Designing a nanobody against the Caulobacterales GpW protein

Target, the GpW protein from Caulobacterales (possibly one domain of it): MTEAELNAGIDALTAAIASGELKVSYAGRTVEYRSIDELIRARDVLRGDLGRLSSNGVQRSRIIKTTVLM

Starting nanobody, numbered sequentially along the chain: QVQLVESGGGSVQAGGSLRLSCAASGSISSLDFVGWFRQAPGKEREGVAALIVRYDDTYYADSVKGRFTVSLDNAKNTVYLQMNSLKPEDTALYYCAAVARGGRGLFKAENYDYWGQGTQVTVSA

Computed backbone of the complex, before any changes:
Amino acid sequence: MTEAELNAGIDALTAAIASGELKVSYAGRTVEYRSIDELIRARDVLRGDLGRLSSNGVQRSRIIKTTVLM
Amino acid sequence: QVQLVESGGGSVQAGGSLRLSCAASGSISSLDFVGWFRQAPGKEREGVAALIVRYDDTYYADSVKGRFTVSLDNAKNTVYLQMNSLKPEDTALYYCAAVARGGRGLFKAENYDYWGQGTQVTVSA
Repeated sequence: MTEAELNAGIDALTAAIASGELKVSYAGRTVEYRSIDELIRARDVLRGDLGRLSSNGVQRSRIIKTTVLM
Repeated sequence: QVQLVESGGGSVQAGGSLRLSCAASGSISSLDFVGWFRQAPGKEREGVAALIVRYDDTYYADSVKGRFTVSLDNAKNTVYLQMNSLKPEDTALYYCAAVARGGRGLFKAENYDYWGQGTQVTVSA
């Protein structure tokens, strides 16, 4: 995903968490999530991907986070 | 049962700051959401800011983004609303509210089970 697509996905997931909507569309896809926890986890994945673009693909903090987020 | 008590309201000139406190009788760490709502005279109650407690994840209404900040102090069992760059349109009765378990929609007042009595904020031009 491009940086623009990652940012749009992060924004869409953030809005869904706030609104309580579990059906989210970004990057030409629609995904139905089971819970707020799953929405937060999906957003964390996209934030990690965005960080990898900035740090030339080094991924550290995302993998070390708690199992609840996985 | 959780009891919520707001404090810190008052009068301030436009451009000023206030910090509201929401003290809980039970452990805040056991709540799913804490939200700040406000109601101006003649208006509907509206969500201003919210915290998903487990993730320390904060959310703001567009009208207050960049000016208001929610924070949690676990040691004092208190949630704060820092309000900076206050405007006359921020004048309202401010409420702290909470969901213990299972809510969705952070700014939907009907989803909140526990409410404080409210604290008045008045911003003069």

All the structures and binding outcomes here are computed predictions, not measurements.

The first variant, Y55S/R104Y/A109P, is predicted to reduce affinity compared with the starting nanobody, which remains the running best. In the starting binder, Y55 in CDR2 hydrogen bonds to target D37 and rests against target I40. Binder R104 in CDR3 hydrogen bonds to the backbone of target G20 and leans on target L22, while binder A109 makes no consistent contact. The variant has no reliable modeled pose. Disturbing contacts in both loops is a plausible cause, but no single replacement can be blamed.

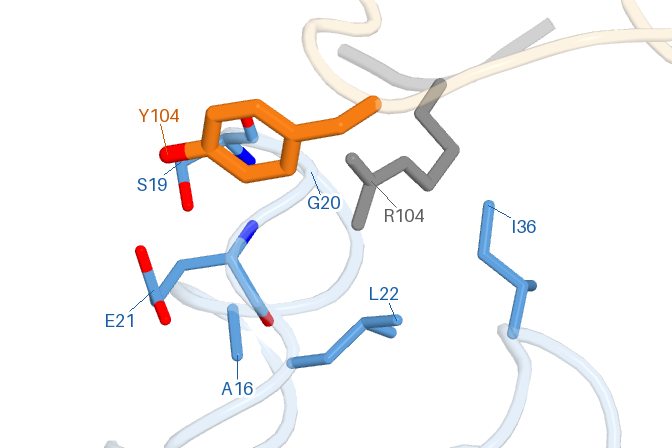
R104Y laid onto the earlier pose near target S19, G20, L22 and I36, with the old side chain gray, the new one orange and target residues blue. Dashes in these pictures mark polar contacts in a single prediction; only those that persist from model to model count as bonds in the text.

The binder with Y55V/G105N is a weaker predicted hit than the running best, and its placement is uncertain. Valine is hydrophobic but cannot reproduce the tyrosine's hydrogen bond to target D37. Binder G105 just grazes target A18, S19 and G20, where an asparagine might be short of room.

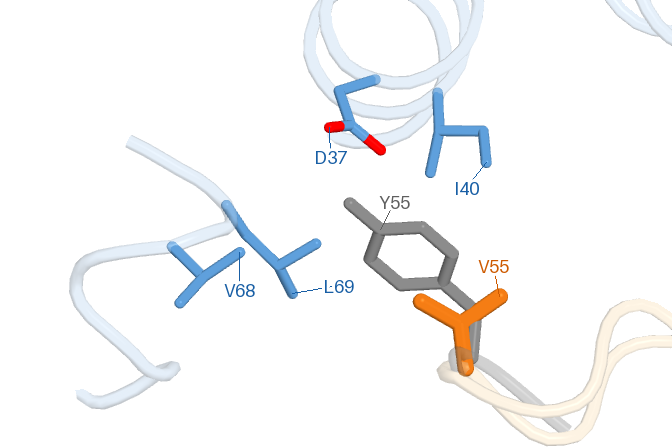
Y55V laid onto the earlier pose, with target D37, I40, V68 and L69.

The Y55H/D57Y/L106S variant should bind far less tightly than the running best. Besides changing binder Y55, it removes the charge that binder D57 uses in a salt bridge with target R43. It also shrinks binder L106, which lies against target I17 and A18 and makes a backbone hydrogen bond with the latter. No convincing pose emerges, and any of these changes could contribute.

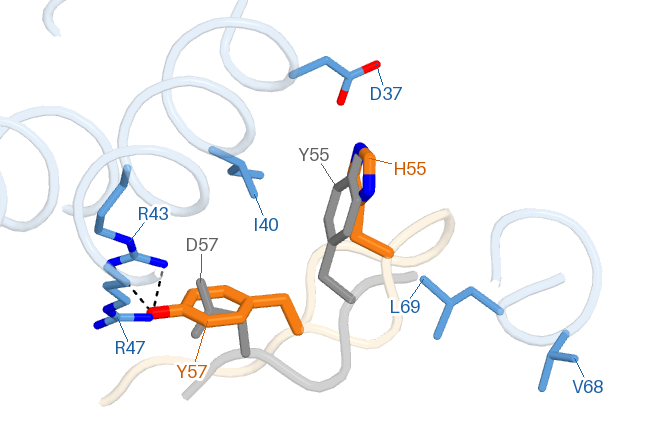
Y55H and D57Y, with target D37, I40, R43 and R47.

What Y55R does, according to the prediction, is reduce binding. Arginine looks reasonable beside the acidic target D37, but the model finds no dependable arrangement. The inference is that, in this binder, a positive charge does not make up for the tyrosine's hydrogen bond and its fit against target I40.

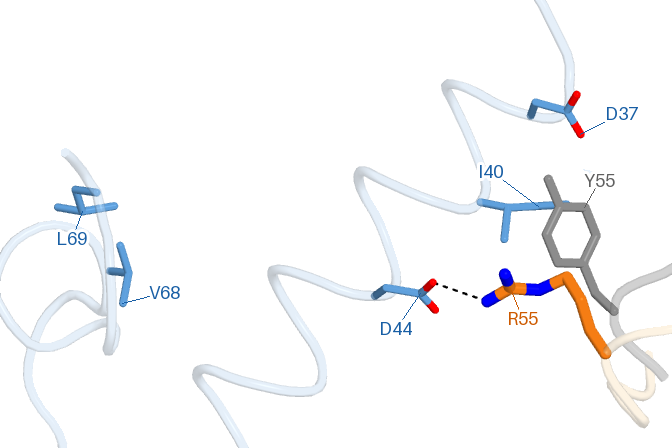
Y55R, with target D37, I40 and D44.

F107L, compared with the running best, is predicted to reduce affinity sharply. Binder F107 in CDR3 only brushes target A18, yet with leucine there the complex is no longer well defined. So light a contact does not explain so large a loss.

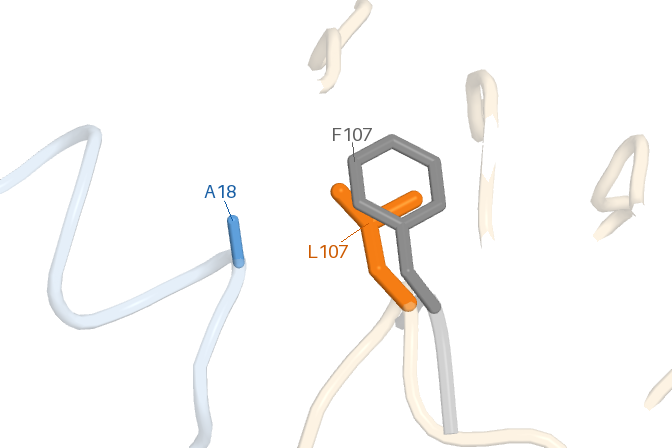
F107L, with target A18.

With Y55L, the binder is a much weaker predicted hit than the running best, again with no trustworthy pose. Leucine could in principle cover target I40, but it offers nothing to target D37. Hydrophobicity alone seems insufficient at binder position 55.

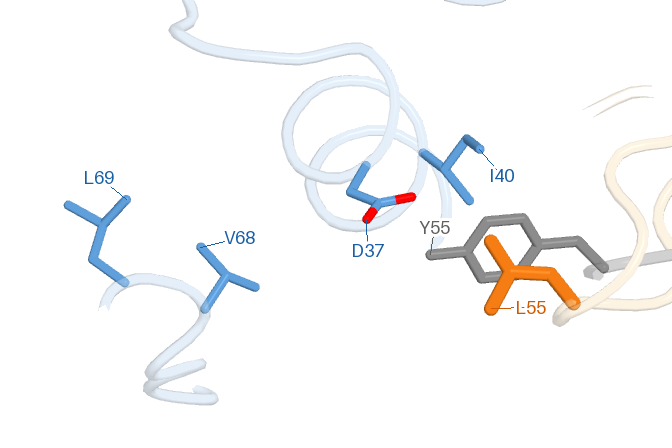
Y55L, with target D37, I40, V68 and L69.

The F33G/Y55F/L106E variant is expected to bind far less tightly than the running best. Glycine removes the CDR1 ring that sits against target I36, phenylalanine lacks the hydroxyl of binder Y55, and glutamate puts a charge where binder L106 meets nonpolar target I17 and A18. Each is a plausible liability, and without a settled pose they cannot be told apart.

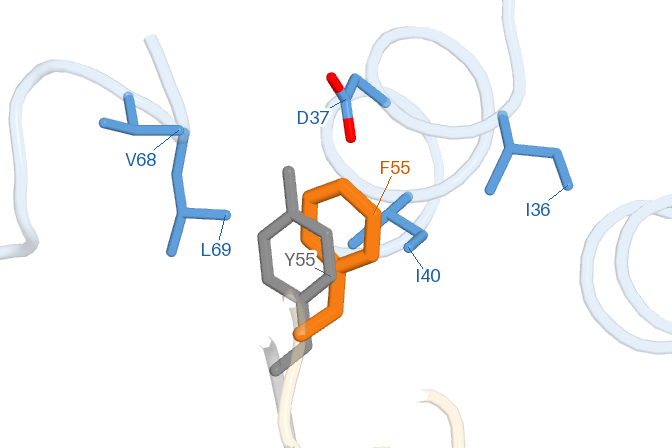
Y55F laid onto the earlier pose, with target I36, D37 and I40.

Y59L/F107L, by the prediction, boosts binding, and it becomes the running best. Binder Y59 in CDR2 lies against target T14 and I17 and hydrogen bonds to target R43. Leucine gives up that bond but keeps the packing and extends it to target A18. Binder L107 now nestles against that same alanine and makes a backbone hydrogen bond with it, while binder L106 loses its packing there.

The whole pose shifts as well. Binder I52 settles against target I40, binder D57 gains a salt bridge with target R47, and binder T58 gains a backbone hydrogen bond to target R43. Since F107L alone is strongly unfavorable, the two leucines may work together to seat the binder differently on the target's helices. Y59L is not tested alone, so its own share is unknown.

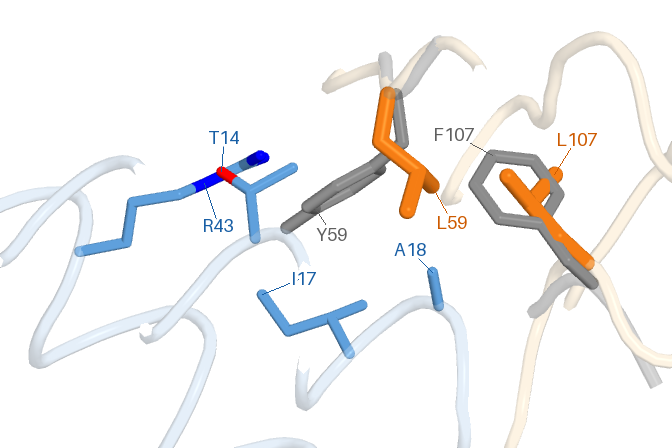
Y59L and F107L, with the old binder laid onto the new pose, beside target T14, I17, A18 and R43.

R104N is predicted to reduce affinity relative to this new running best. Binder R104 hydrogen bonds to the backbone of target G20 and lies along target G20, L22 and I36. Asparagine only skims target G20 and I36, so it is probably too short to do the same job. Binder L106 picks up packing against target I17, apparently not enough to compensate.

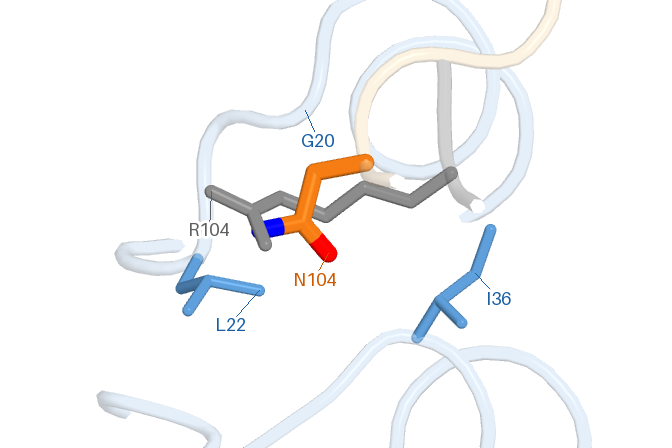
R104N, with target G20, L22 and I36.

The binder with N111G is a stronger predicted hit and takes over as the running best. Neither asparagine nor glycine at this CDR3 position keeps in contact with the target. Elsewhere, binder L106 gains packing against target I17, but the salt bridges from binder R54 to target D37 and from binder K65 to target D11 disappear, as does the hydrogen bond from binder R104 to target G20. These changes do not readily explain the gain. Glycine may let the loop adopt a more comfortable shape, though that is a guess.

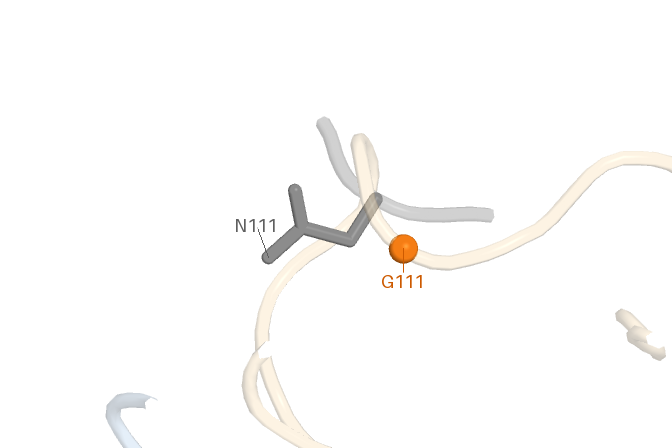
N111G, with no target residue close enough to be drawn.

The D57N/R104M/G105A variant should bind much less tightly than the running best, and it cannot be placed with confidence. Binder D57 now forms salt bridges with both target R43 and R47, which a neutral asparagine cannot do, even though it would ease the repulsion from nearby target D44. Binder R104 is only in light contact by now. Alanine adds a methyl group where binder G105 passes target residues 17 to 20 and I36. Lost charge pairing and crowding are both candidates.

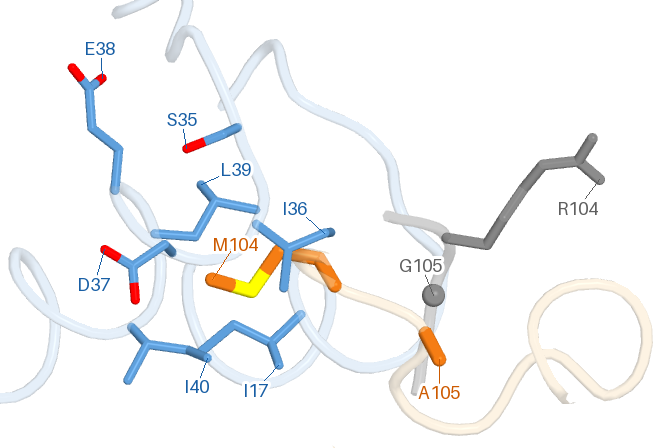
R104M and G105A laid onto the earlier pose, with target I17, I36, D37 and I40.

What D57E/T58E/L107I does in the prediction is cut binding heavily, leaving no clear pose. Glutamate keeps the charge of binder D57 but carries it farther out. Replacing binder T58, which only grazes target R43 and R47, adds another acid in a region that also holds target D44. Isoleucine branches closer to the backbone than binder L107 and could disturb its packing and hydrogen bond with target A18. Individual effects are unresolved.

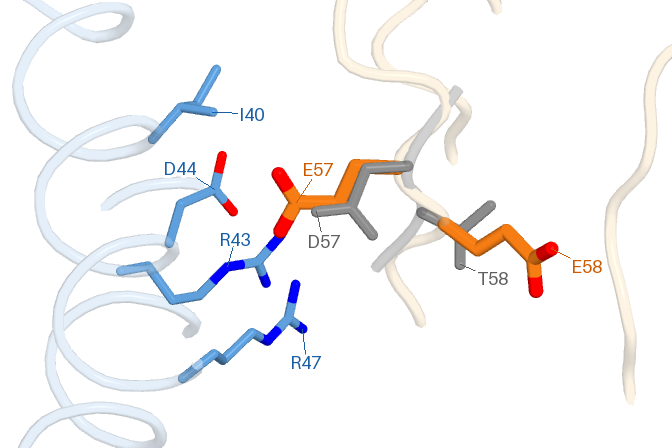
D57E and T58E laid onto the earlier pose, with target I40, R43, D44 and R47.

R104F/L106W/L107V, compared with the running best, is predicted to reduce affinity greatly. Binder L106 makes backbone hydrogen bonds with target I17 and A18 and rests on I17, while binder L107 holds on to target A18. The variant has no reliable pose. A bulky tryptophan and a short, branched valine might spoil this close backbone approach, although the new ring at binder position 104 could also matter.

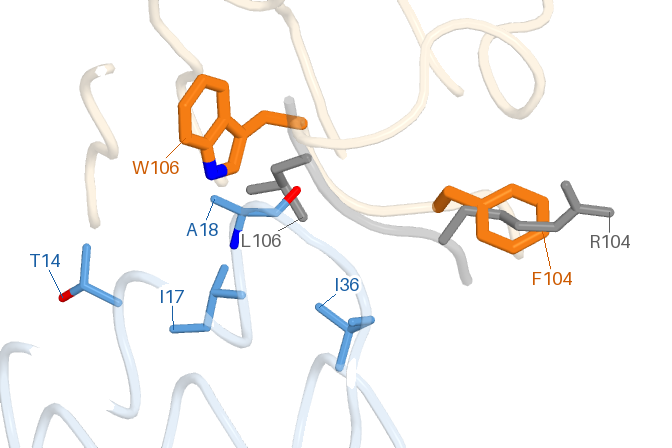
L106W and R104F laid onto the earlier pose, with target T14, I17, A18 and I36.

The binder with R104K is a comparable predicted hit to the running best, and the replacement is not kept. Arginine just brushes target G20 and I36, and lysine brushes only I36. With the hydrogen bond to target G20 already gone, another long, positive side chain seems to serve equally well.

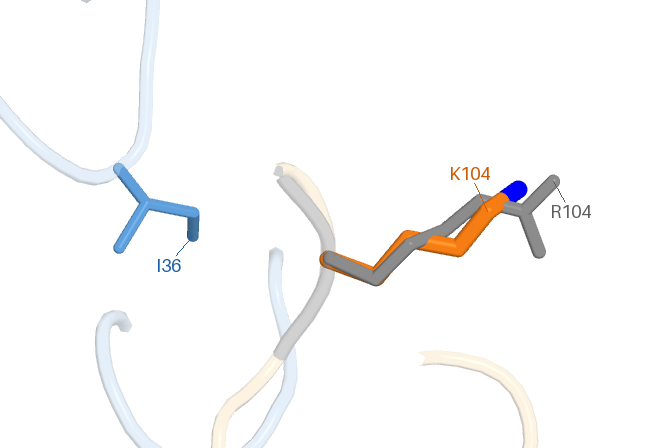
R104K, with the old binder laid onto the new pose, beside target I36.

The Y55R/T58P/A100R variant should bind more tightly than the running best, and it is carried forward. By this stage binder Y55 rests on target I40 without its original hydrogen bond to target D37. Arginine keeps the packing and adds a salt bridge to target D44. Binder P58 loses the threonine's light contacts with target R43 and R47, and binder position 100 in CDR3 has no regular contact before or after.

The salt bridge is the most visible explanation, but the other two replacements could help by shaping the loops. Y55R is unfavorable in the starting binder, so its value appears to depend on context, perhaps on the shifted pose and on the tyrosine now having less to lose.

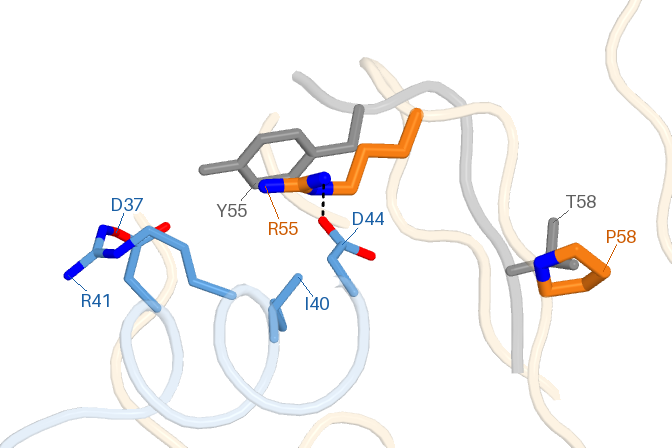
Y55R and T58P, with target D37, I40, R41 and D44.

K108T, going by the prediction, leaves binding about as it was and is not adopted. Binder K108 in CDR3 lies against target S19, whereas threonine hydrogen bonds to that residue's backbone. It looks like an even trade, suggesting that the lysine's charge is dispensable.

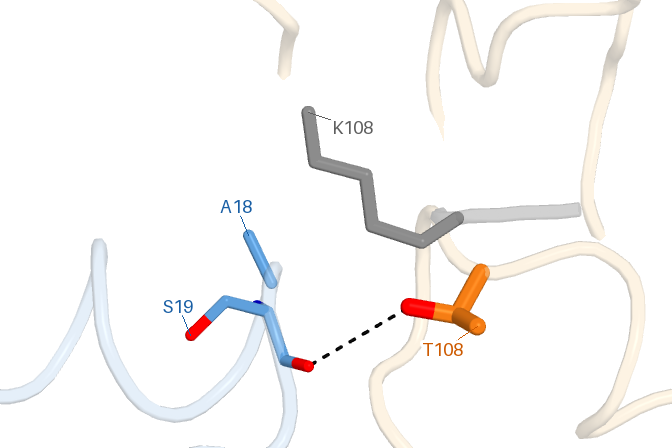
K108T, with target A18 and S19.

I52V/R55K is predicted to roughly preserve the affinity of the running best, which stays unchanged. Valine still reaches target I40, as binder I52 does. Lysine, like binder R55, lies against target I40 and forms a salt bridge with target D44. Both basic residues offer a hydrocarbon stem and a charged tip, which suits a nonpolar residue with an acid beside it.

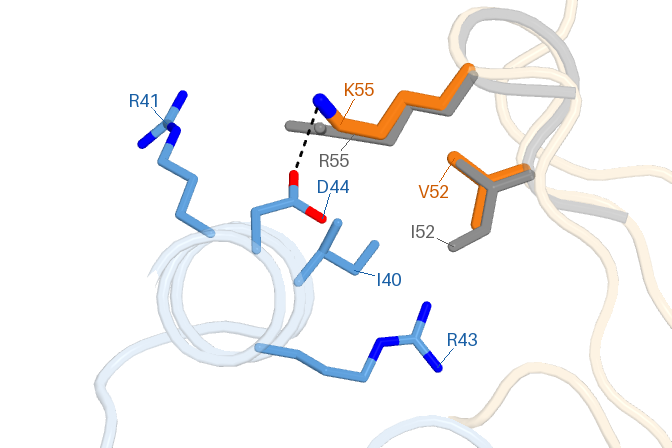
R55K and I52V, with target I40, R41, R43 and D44.

With G105R, the binder is a far weaker predicted hit than the running best and has no well-defined pose. Binder G105 lightly contacts target I17, A18, S19, G20 and I36, so an arginine may simply not fit, or the loop may need glycine's backbone freedom. Either reading agrees with the losses in the variants containing G105N and G105A.

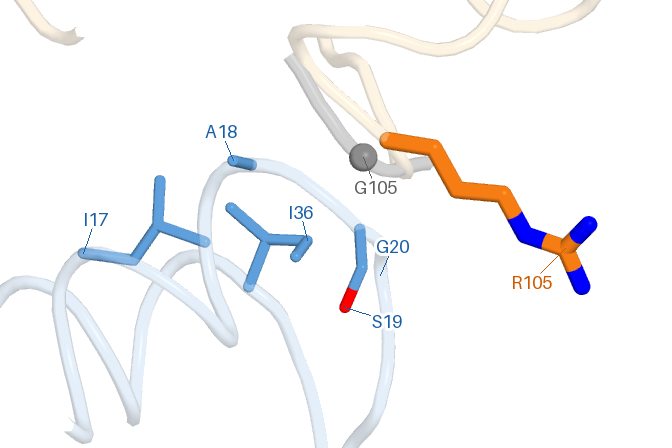
G105R, with target I17, A18, S19, G20 and I36.

The best design overall carries Y55R/T58P/Y59L/A100R/F107L/N111G. It is predicted to bind far better than the start, and its interface is modeled with confidence.

Final nanobody: QVQLVESGGGSVQAGGSLRLSCAASGSISSLDFVGWFRQAPGKEREGVAALIVRRDDPLYADSVKGRFTVSLDNAKNTVYLQMNSLKPEDTALYYCAAVRRGGRGLLKAEGYDYWGQGTQVTVSA

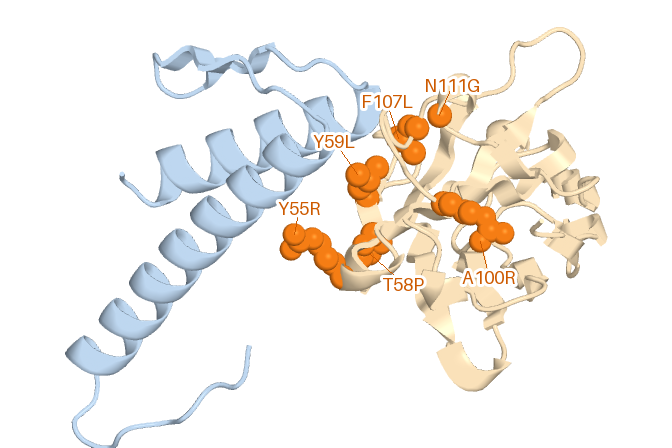
The final complex, with the target pale blue, the binder pale orange and the side chains that differ from the start as orange spheres.

The predictions favor a binder that covers two nonpolar patches on this target's helices. At target I17 and A18, they favor leucines at binder positions 59, 106 and 107, with the last two close enough to make backbone hydrogen bonds. At target I36 and I40, the aromatic binder F33 covers both, and isoleucine or valine at binder position 52 adds to the packing on I40. Beside these patches, they favor matched charges: aspartate at binder position 57 for target R43 and R47 and, in the final pose, arginine or lysine at binder position 55 for target D44.

Binder position 104 accepts arginine or lysine, and 108 accepts lysine or threonine. Glycine is favored at binder positions 105 and 111. The things to avoid are a large side chain at 105, asparagine at 104 and, less certainly because they only change in combination, departures from binder D57 and L106. Carrying a replacement from one background to another also calls for caution, since F107L and Y55R each lower predicted binding in the starting nanobody, yet both belong to the best design.